# Interface edits in a nanobody designed against a CENP-V/GFA domain protein

The target was a CENP-V/GFA domain-containing protein from Sordariales.

Target sequence: MTPTLSCHCGRVTLTLPSLPPYINECHCTVCYKYGVLWGYFPRRDVDIKMSDGATLQKYVRTDEGSDGDISFNRCSHCGCIVCWFGETVPKGGFDGPEKMGVNCRMAAEGTLDGVELRVSRQPPKRS

Starting nanobody (the binder), numbered sequentially along the chain: DVQLQASGGGSVQAGGSLRLSCVASQNVFDEYIFGWYRQVPGSQRERVALIFEDYTKYAGSVEGRFTISRDNAKNSIYLQMNNLKPEDSAVYYCRASDVYPYWGQGTQVTVSS

Structure prediction before any mutation:
């Protein structure tokens, strides 16, 4: 039985090859605002399906030293952040990284019971 | 929270070799995508090579001449640069990232004809 993630409206689903070995609560400035929990897999191992006219809408960060190499992806209908994956960067001319993150908040209750939670990066500080 | 220290730059004649090293401040090799980038003055940084686990990718201009590798025991990423050309002269940066990039300090590579 393979784990499945779904956005709230059900139009975007991800089928994973296995449970992730851990989930990462990333606190970078974007991830903190999204409230995401990343599980990591090779991009080719995750099956993404879209239905009822939904598409993945992208946010490609270019701030804080980022070079546009990854996109955060959301359901075009309900807005849930479902994954990030690599983009082709303008300079260098090859595909982004093979790694992707799947947002494990999209899992049904109990799906990730027993999976280790890690926390990375501190939240933005108020100066 | 990840600090990267790049070294190994220098001057060589065309056709020569150099090996760049990048040491990470903590054991992060299973969590991040590592890469080498380079920049000449007046241009944007360009991606040269990436490694994630056993997957590697290279810019077409360096494929067959450059090799990226990791040594997990030493928290280190390397770029072996063979058959260097004057066009390879640049400041080289190592990078660790997933959704947020950590950059090393640059190391200068100069290839004279």

All structures and binding effects reported here were predicted by computation and were not measured in a laboratory.

## Trial 1: Y102I

The starting design served as the first template, the best design so far on which edits were made. Its CDR3 residue Y102 had no steady contact with the target. Y102I gave a poorer predicted binder and was dropped. The variant could not be placed on the target with confidence, which the old contacts did not explain.

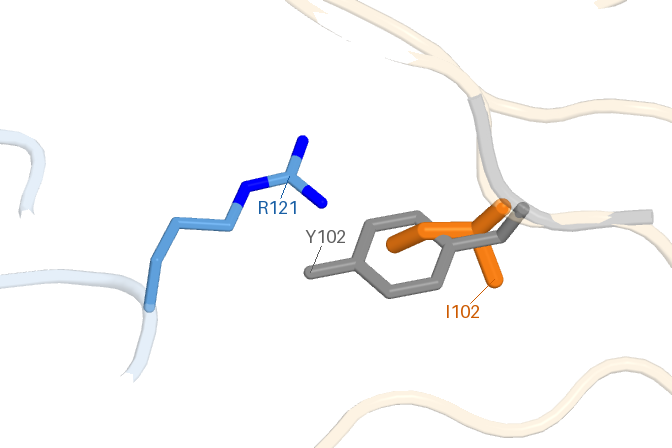
Y102I is shown with target R121, with the old side chain in gray, the new one in orange and target residues in blue. Dashes in these pictures mark polar contacts in a single prediction; the description keeps to bonds found in a majority of the models.

## Trial 2: Y55V

In CDR2, binder Y55 hydrogen-bonded to R44 on a target helix and lay against both R44 and target E98. Y55V was computed to be favorable and became the template. Valine kept only the E98 contact. Elsewhere, binder E31, Y37 and R47 gained packing against target Y22, D67 and D69, respectively, while binder D98 left target W84. The smaller side chain may have let the nanobody settle into a better overall fit.

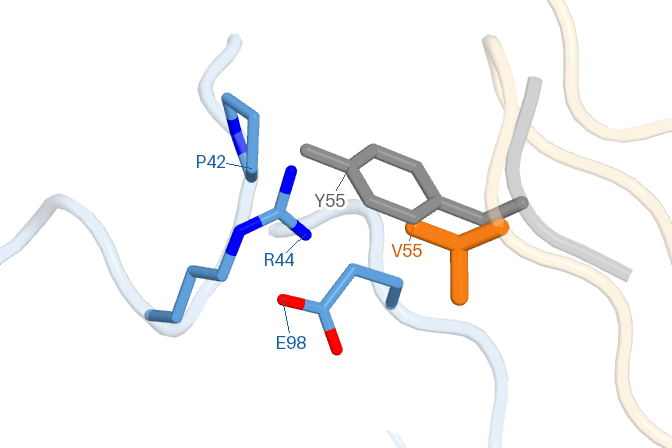
Y55V is shown with target P42, R44 and E98.

## Trial 3: Y102K

In the new template, binder Y102 formed a hydrogen bond with the target loop residue R121. Y102K was expected to hurt binding badly and was discarded. Lysine found no steady partner, and binder D98 lost its contacts with target N24 and Y40, although binder Y100 gained target R61 and P123. Losing the tyrosine bond and placing a positive charge near an arginine probably both contributed.

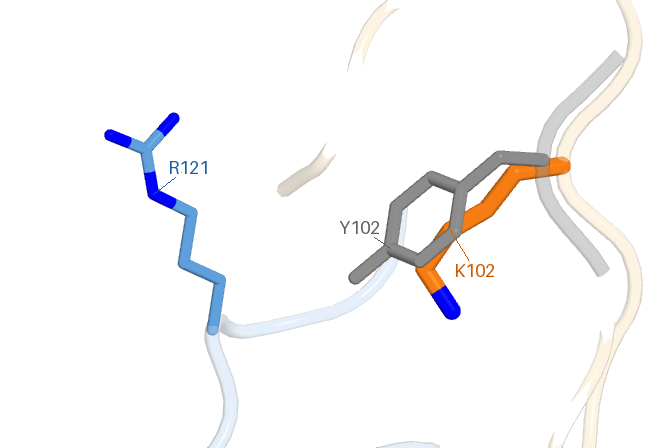
Y102K is shown with target R121.

## Trial 4: Y58R

Binder Y58, in CDR2, only grazed the target loop residue F94. Y58R left predicted binding about the same, so the template was retained. Arginine also just brushed F94. Binder R47 gained a hydrogen bond to the F94 backbone, while packing against target D67 and D69 was lost. The position appeared too peripheral for its side chain to matter much.

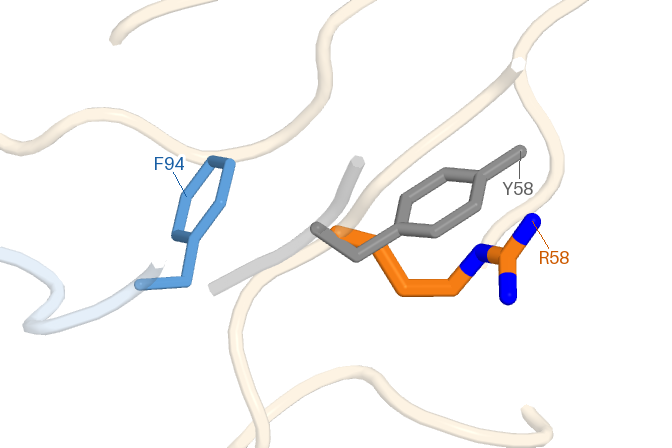
Y58R is shown with target F94.

## Trial 5: Y100I

The CDR3 residue Y100 rested against target C28, E64 and R121. The Y100I variant was a poorer predicted binder and was not kept. Isoleucine made only glancing contact with target R61, E64 and R121. Binder V99 picked up C28, but binder D98 lost its hydrogen bond to target N24. A short, branched side chain probably could not span these target loops as the aromatic ring had.

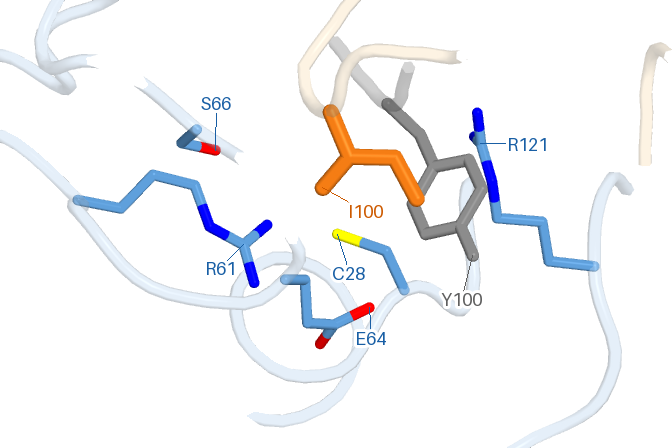
Y100I is shown with target C28, R61, E64, S66 and R121.

## Trial 6: I33V+V55Y+P101D

Binder I33 in CDR1 contacted target P97 and K99, V55 in CDR2 contacted target E98, and P101 in CDR3 lay against target G65 and S66. The combination I33V+V55Y+P101D was computed to be strongly unfavorable and was rejected. No reliable binding arrangement emerged. Replacing a rigid proline with aspartate beside an acidic target loop may have been costly, but the trial did not separate the edits.

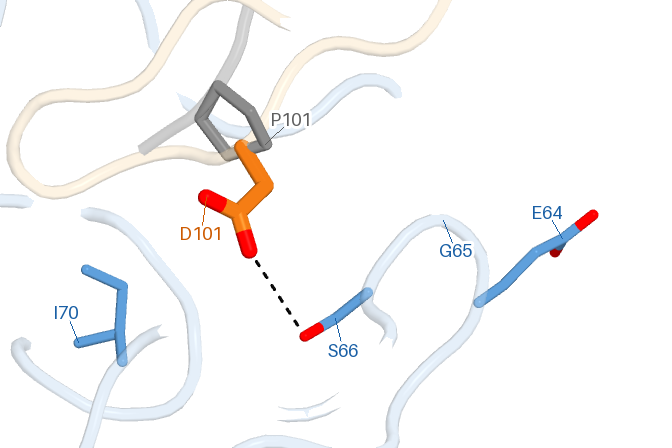
P101D is shown with target E64, G65, S66 and I70.

## Trial 7: D98S

Binder D98, in CDR3, hydrogen-bonded to the target strand residues N24 and Y40, packed against Y40 and formed a salt bridge with target R121. D98S was expected to hurt, and the template stood. Of these interactions, serine preserved only the hydrogen bond to Y40. New contact between binder D1 and R121 apparently did not compensate. The site seemed to need a carboxylate, which can accept hydrogen bonds while pairing with arginine.

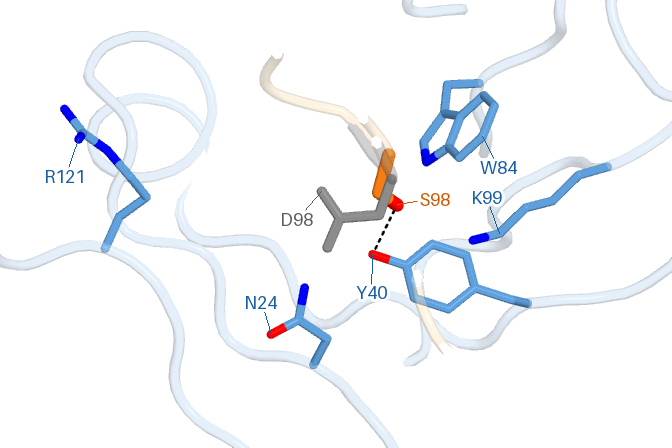
D98S is shown with target N24, Y40, W84, K99 and R121.

## Trial 8: Y100N

Binder Y100, which bridged target C28, E64 and R121, was next changed to asparagine. The result was a much poorer predicted binder and was set aside. N100 still touched C28 and made a backbone hydrogen bond to R121, but no longer packed against E64 or R121. Together with Y100I, this suggested that the position relied on a broad ring, which neither a small polar nor an aliphatic side chain had replaced.

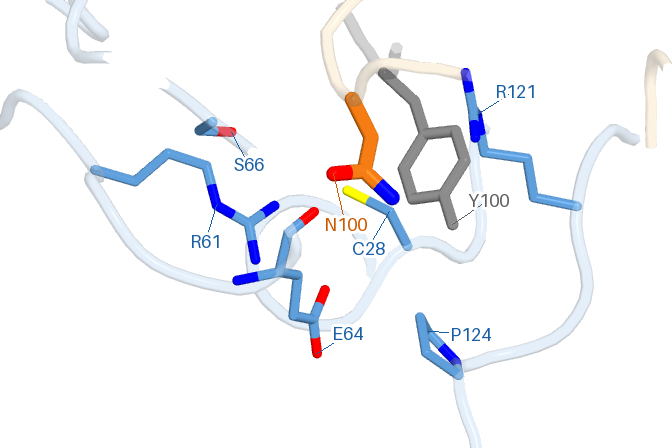
Y100N is shown with target C28, R61, E64, S66, R121 and P124.

## Trial 9: Y58S

Y58S removed the CDR2 ring that lightly touched target F94. The edit was computed to be roughly neutral and was not adopted. Serine stayed in marginal contact with F94. Neighboring contacts shifted much as with arginine, and binder K57 also lost its packing against target D95. Tolerance of both a long and a short replacement implied that the ring contributed little.

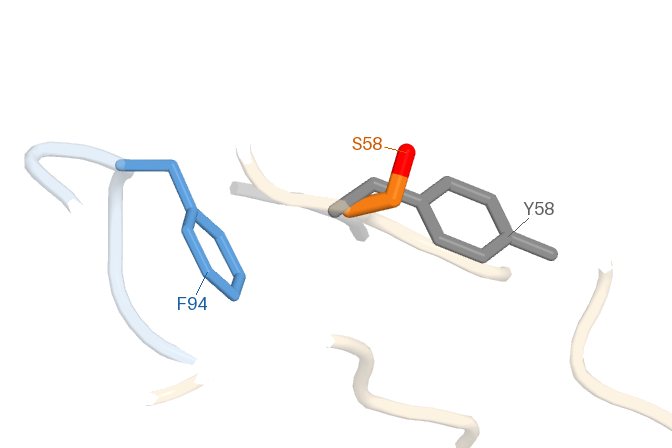
Y58S is shown with target F94.

## Trial 10: Y58P+Y100L+P101E

Binder Y58 skimmed target F94, while in CDR3, Y100 contacted target C28, E64 and R121, and P101 contacted target G65 and S66. Together, Y58P+Y100L+P101E was expected to hurt severely, and none of the edits was kept. The variant's placement on the target was uncertain. Possible causes included backbone strain from the new proline, loss of the Y100 ring and an acidic residue near target E64, but none was isolated.

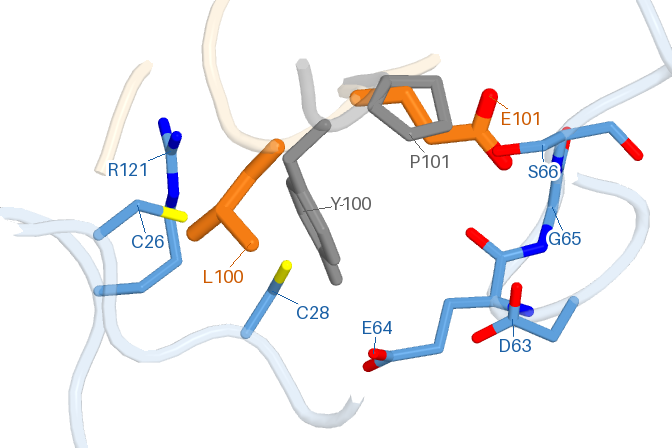
Y100L and P101E are shown with target C26, C28, D63, E64, G65, S66 and R121, with the variant laid onto the template's pose.

## Trial 11: A59Y

In CDR2, binder A59 made faint contact with G92 and F94 in a target loop. A59Y produced a far poorer predicted binder and was abandoned. No dependable model of the complex was obtained. Alanine's light contact had perhaps reflected a close approach to the loop, with too little room for a tyrosine ring.

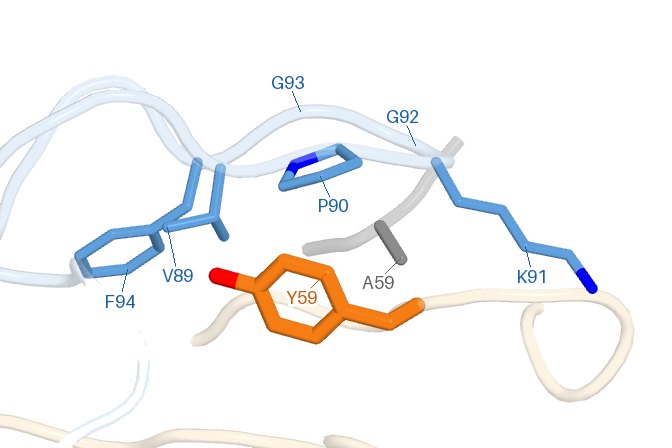
A59Y is shown with target V89, P90, K91, G92, G93 and F94.

## Trial 12: E53Q

Binder E53, also in CDR2, only just reached the target strand residue P42. E53Q was expected to help and was carried into the template. Glutamine touched P42 just as lightly, and binder Y37 lost its packing against target D67, so the contacts did not explain the gain. Because the edit removed a negative charge with little change in shape, an electrostatic effect was plausible.

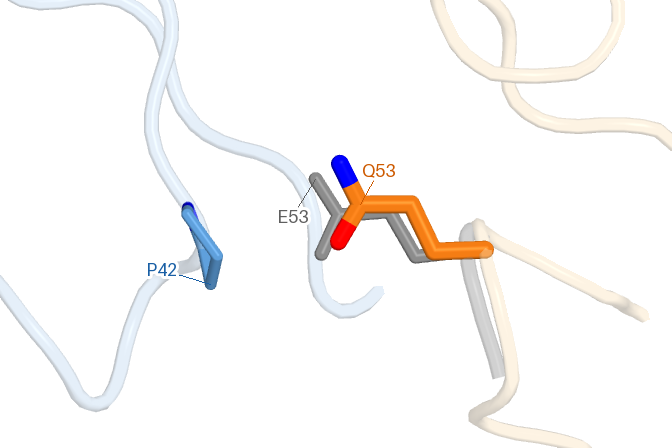
E53Q is shown with target P42.

## Trial 13: V55Y

V55Y restored the original tyrosine where binder V55 had been resting on target E98. The reversal was computed to be unfavorable, so valine stayed. Tyrosine packed against target R44 and E98 without recovering its hydrogen bond to R44, and binder D98 lost its hydrogen bond to target Y40. As in trial 2, the bulkier residue appeared to add local contact at the expense of the fit elsewhere.

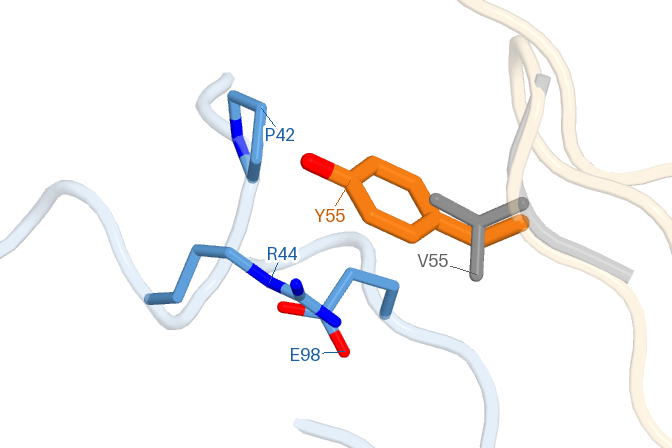
V55Y is shown with target P42, R44 and E98.

## Trial 14: Y102D

Y102D put an acidic residue in place of the CDR3 tyrosine that hydrogen-bonded to target R121. This variant was a poorer predicted binder and was not retained. Aspartate made no lasting target contact, binder D98 lost its salt bridge to R121, and binder Y100 exchanged target E64 for C26. Since isoleucine, lysine and aspartate had all been unfavorable, tyrosine probably helped to shape CDR3 in a way that complementary charge could not.

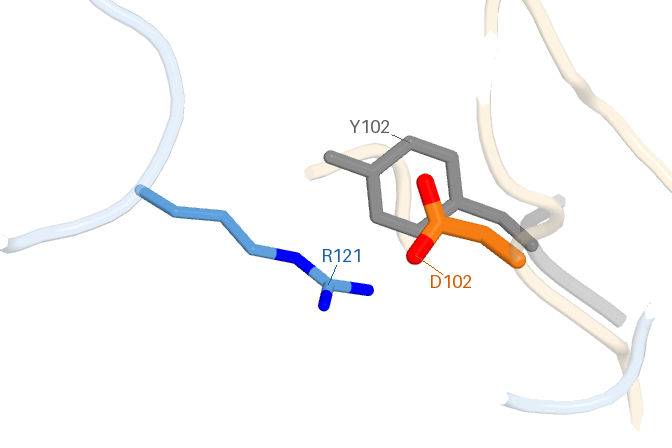
Y102D is shown with target R121.

## Trial 15: I33V

Binder I33, in CDR1, sat against target P97 and K99. Made alone, I33V gave a better predicted binder, which became the template. Valine kept both contacts despite having one carbon fewer. It may have fitted more easily, although the contacts showed no clear cause. The result made I33V an unlikely source of the loss in trial 6.

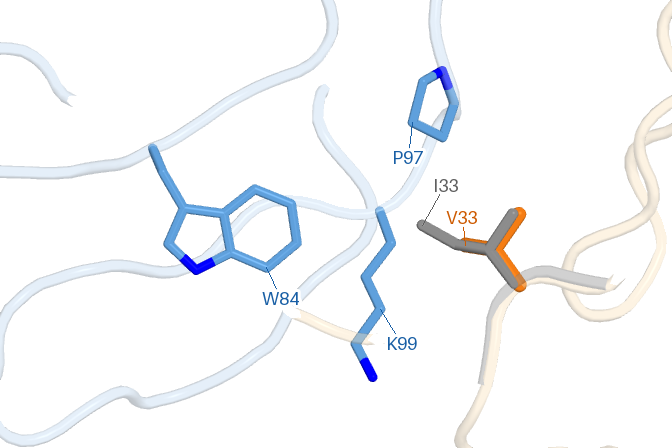
I33V is shown with target W84, P97 and K99.

## Trial 16: F29L+F52Y+T56I

Binder F52 in CDR2 packed against target P42, E98 and K99, whereas F29 in CDR1 and T56 in CDR2 had no persistent target contact. F29L+F52Y+T56I was computed to be favorable, and all three edits entered the template. Y52 kept the same partners, and L29 and I56 still made no steady contact. The added hydroxyl may have suited the charged surroundings, or the other edits may have adjusted the binder's loops, but no single edit could be credited.

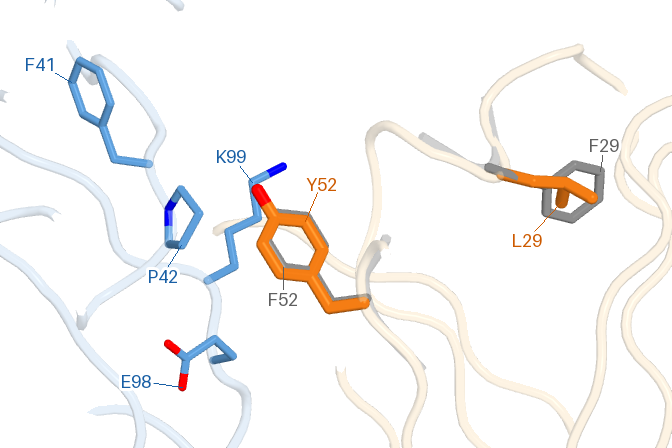
F52Y and F29L are shown with target F41, P42, E98 and K99.

## Trial 17: Y58S

Y58S was repeated on the updated template, where binder Y58 still had only fleeting contact with target F94. The edit was expected to make little difference, and tyrosine was retained. Serine likewise just grazed F94, again suggesting a permissive position at the edge of the interface.

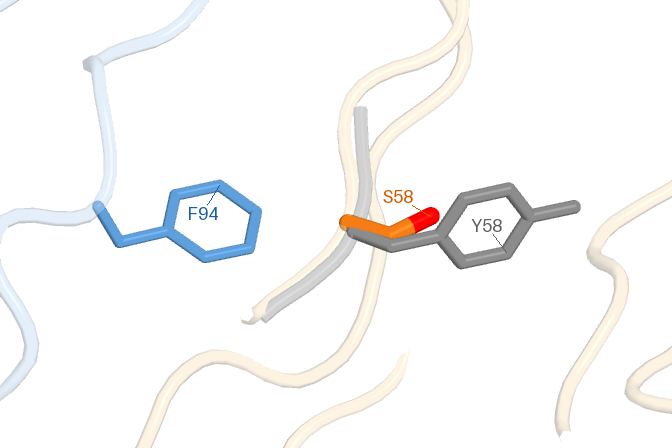
Y58S is shown with target F94.

## Final design and target preferences

The best design was the template from trial 16, carrying F29L+I33V+F52Y+E53Q+V55 in place of the starting residues, together with T56I; the valine at position 55 came from Y55V. It was a far better predicted binder than the starting nanobody, and its interface was modelled with confidence.

Final sequence: DVQLQASGGGSVQAGGSLRLSCVASQNVLDEYVFGWYRQVPGSQRERVALIYQDVIKYAGSVEGRFTISRDNAKNSIYLQMNNLKPEDSAVYYCRASDVYPYWGQGTQVTVSS

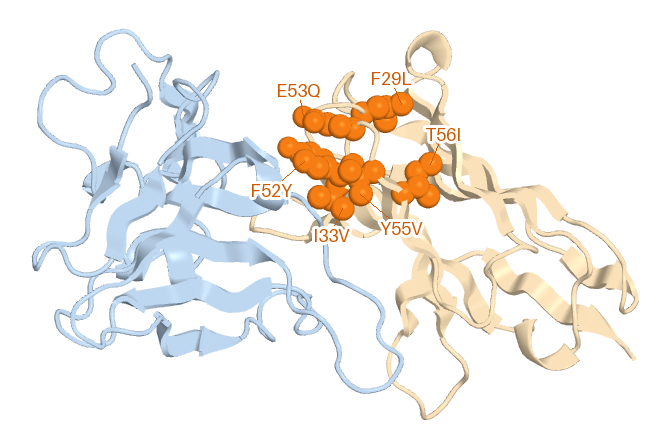
The whole final complex is shown with the target in pale blue, the binder in pale orange and the side chains that differ from the start as orange spheres.

The predictions favored keeping the starting CDR3. Binder position 98 called for an acidic side chain to engage target Y40 and R121, and positions 100 and 102 preferred tyrosine beside R121. Binder V99 supplied a small hydrophobic side chain to a pocket of target C26, C31, W38, F72 and W84, although it was never varied. Other untested anchors were the salt bridges from binder E31, K57 and R95 to target R118, E98 and D69, respectively, and the packing of binder R47 and L50 against target F94.

Along the target stretch from F94 to K99, the predictions favored compact side chains: valine at binder positions 33 and 55, and alanine at 59. An aromatic ring at binder position 52 lay against target P42, E98 and K99. Neutral glutamine was preferred to glutamate at binder position 53, while position 58 accepted tyrosine, arginine or serine.

The changes to avoid, according to the predictions, were tyrosine at binder position 55 or 59, loss of the carboxylate at 98, and replacement of the rings at 100 or 102. Acidic replacements for binder P101 also warranted caution, although they were tested only alongside other edits.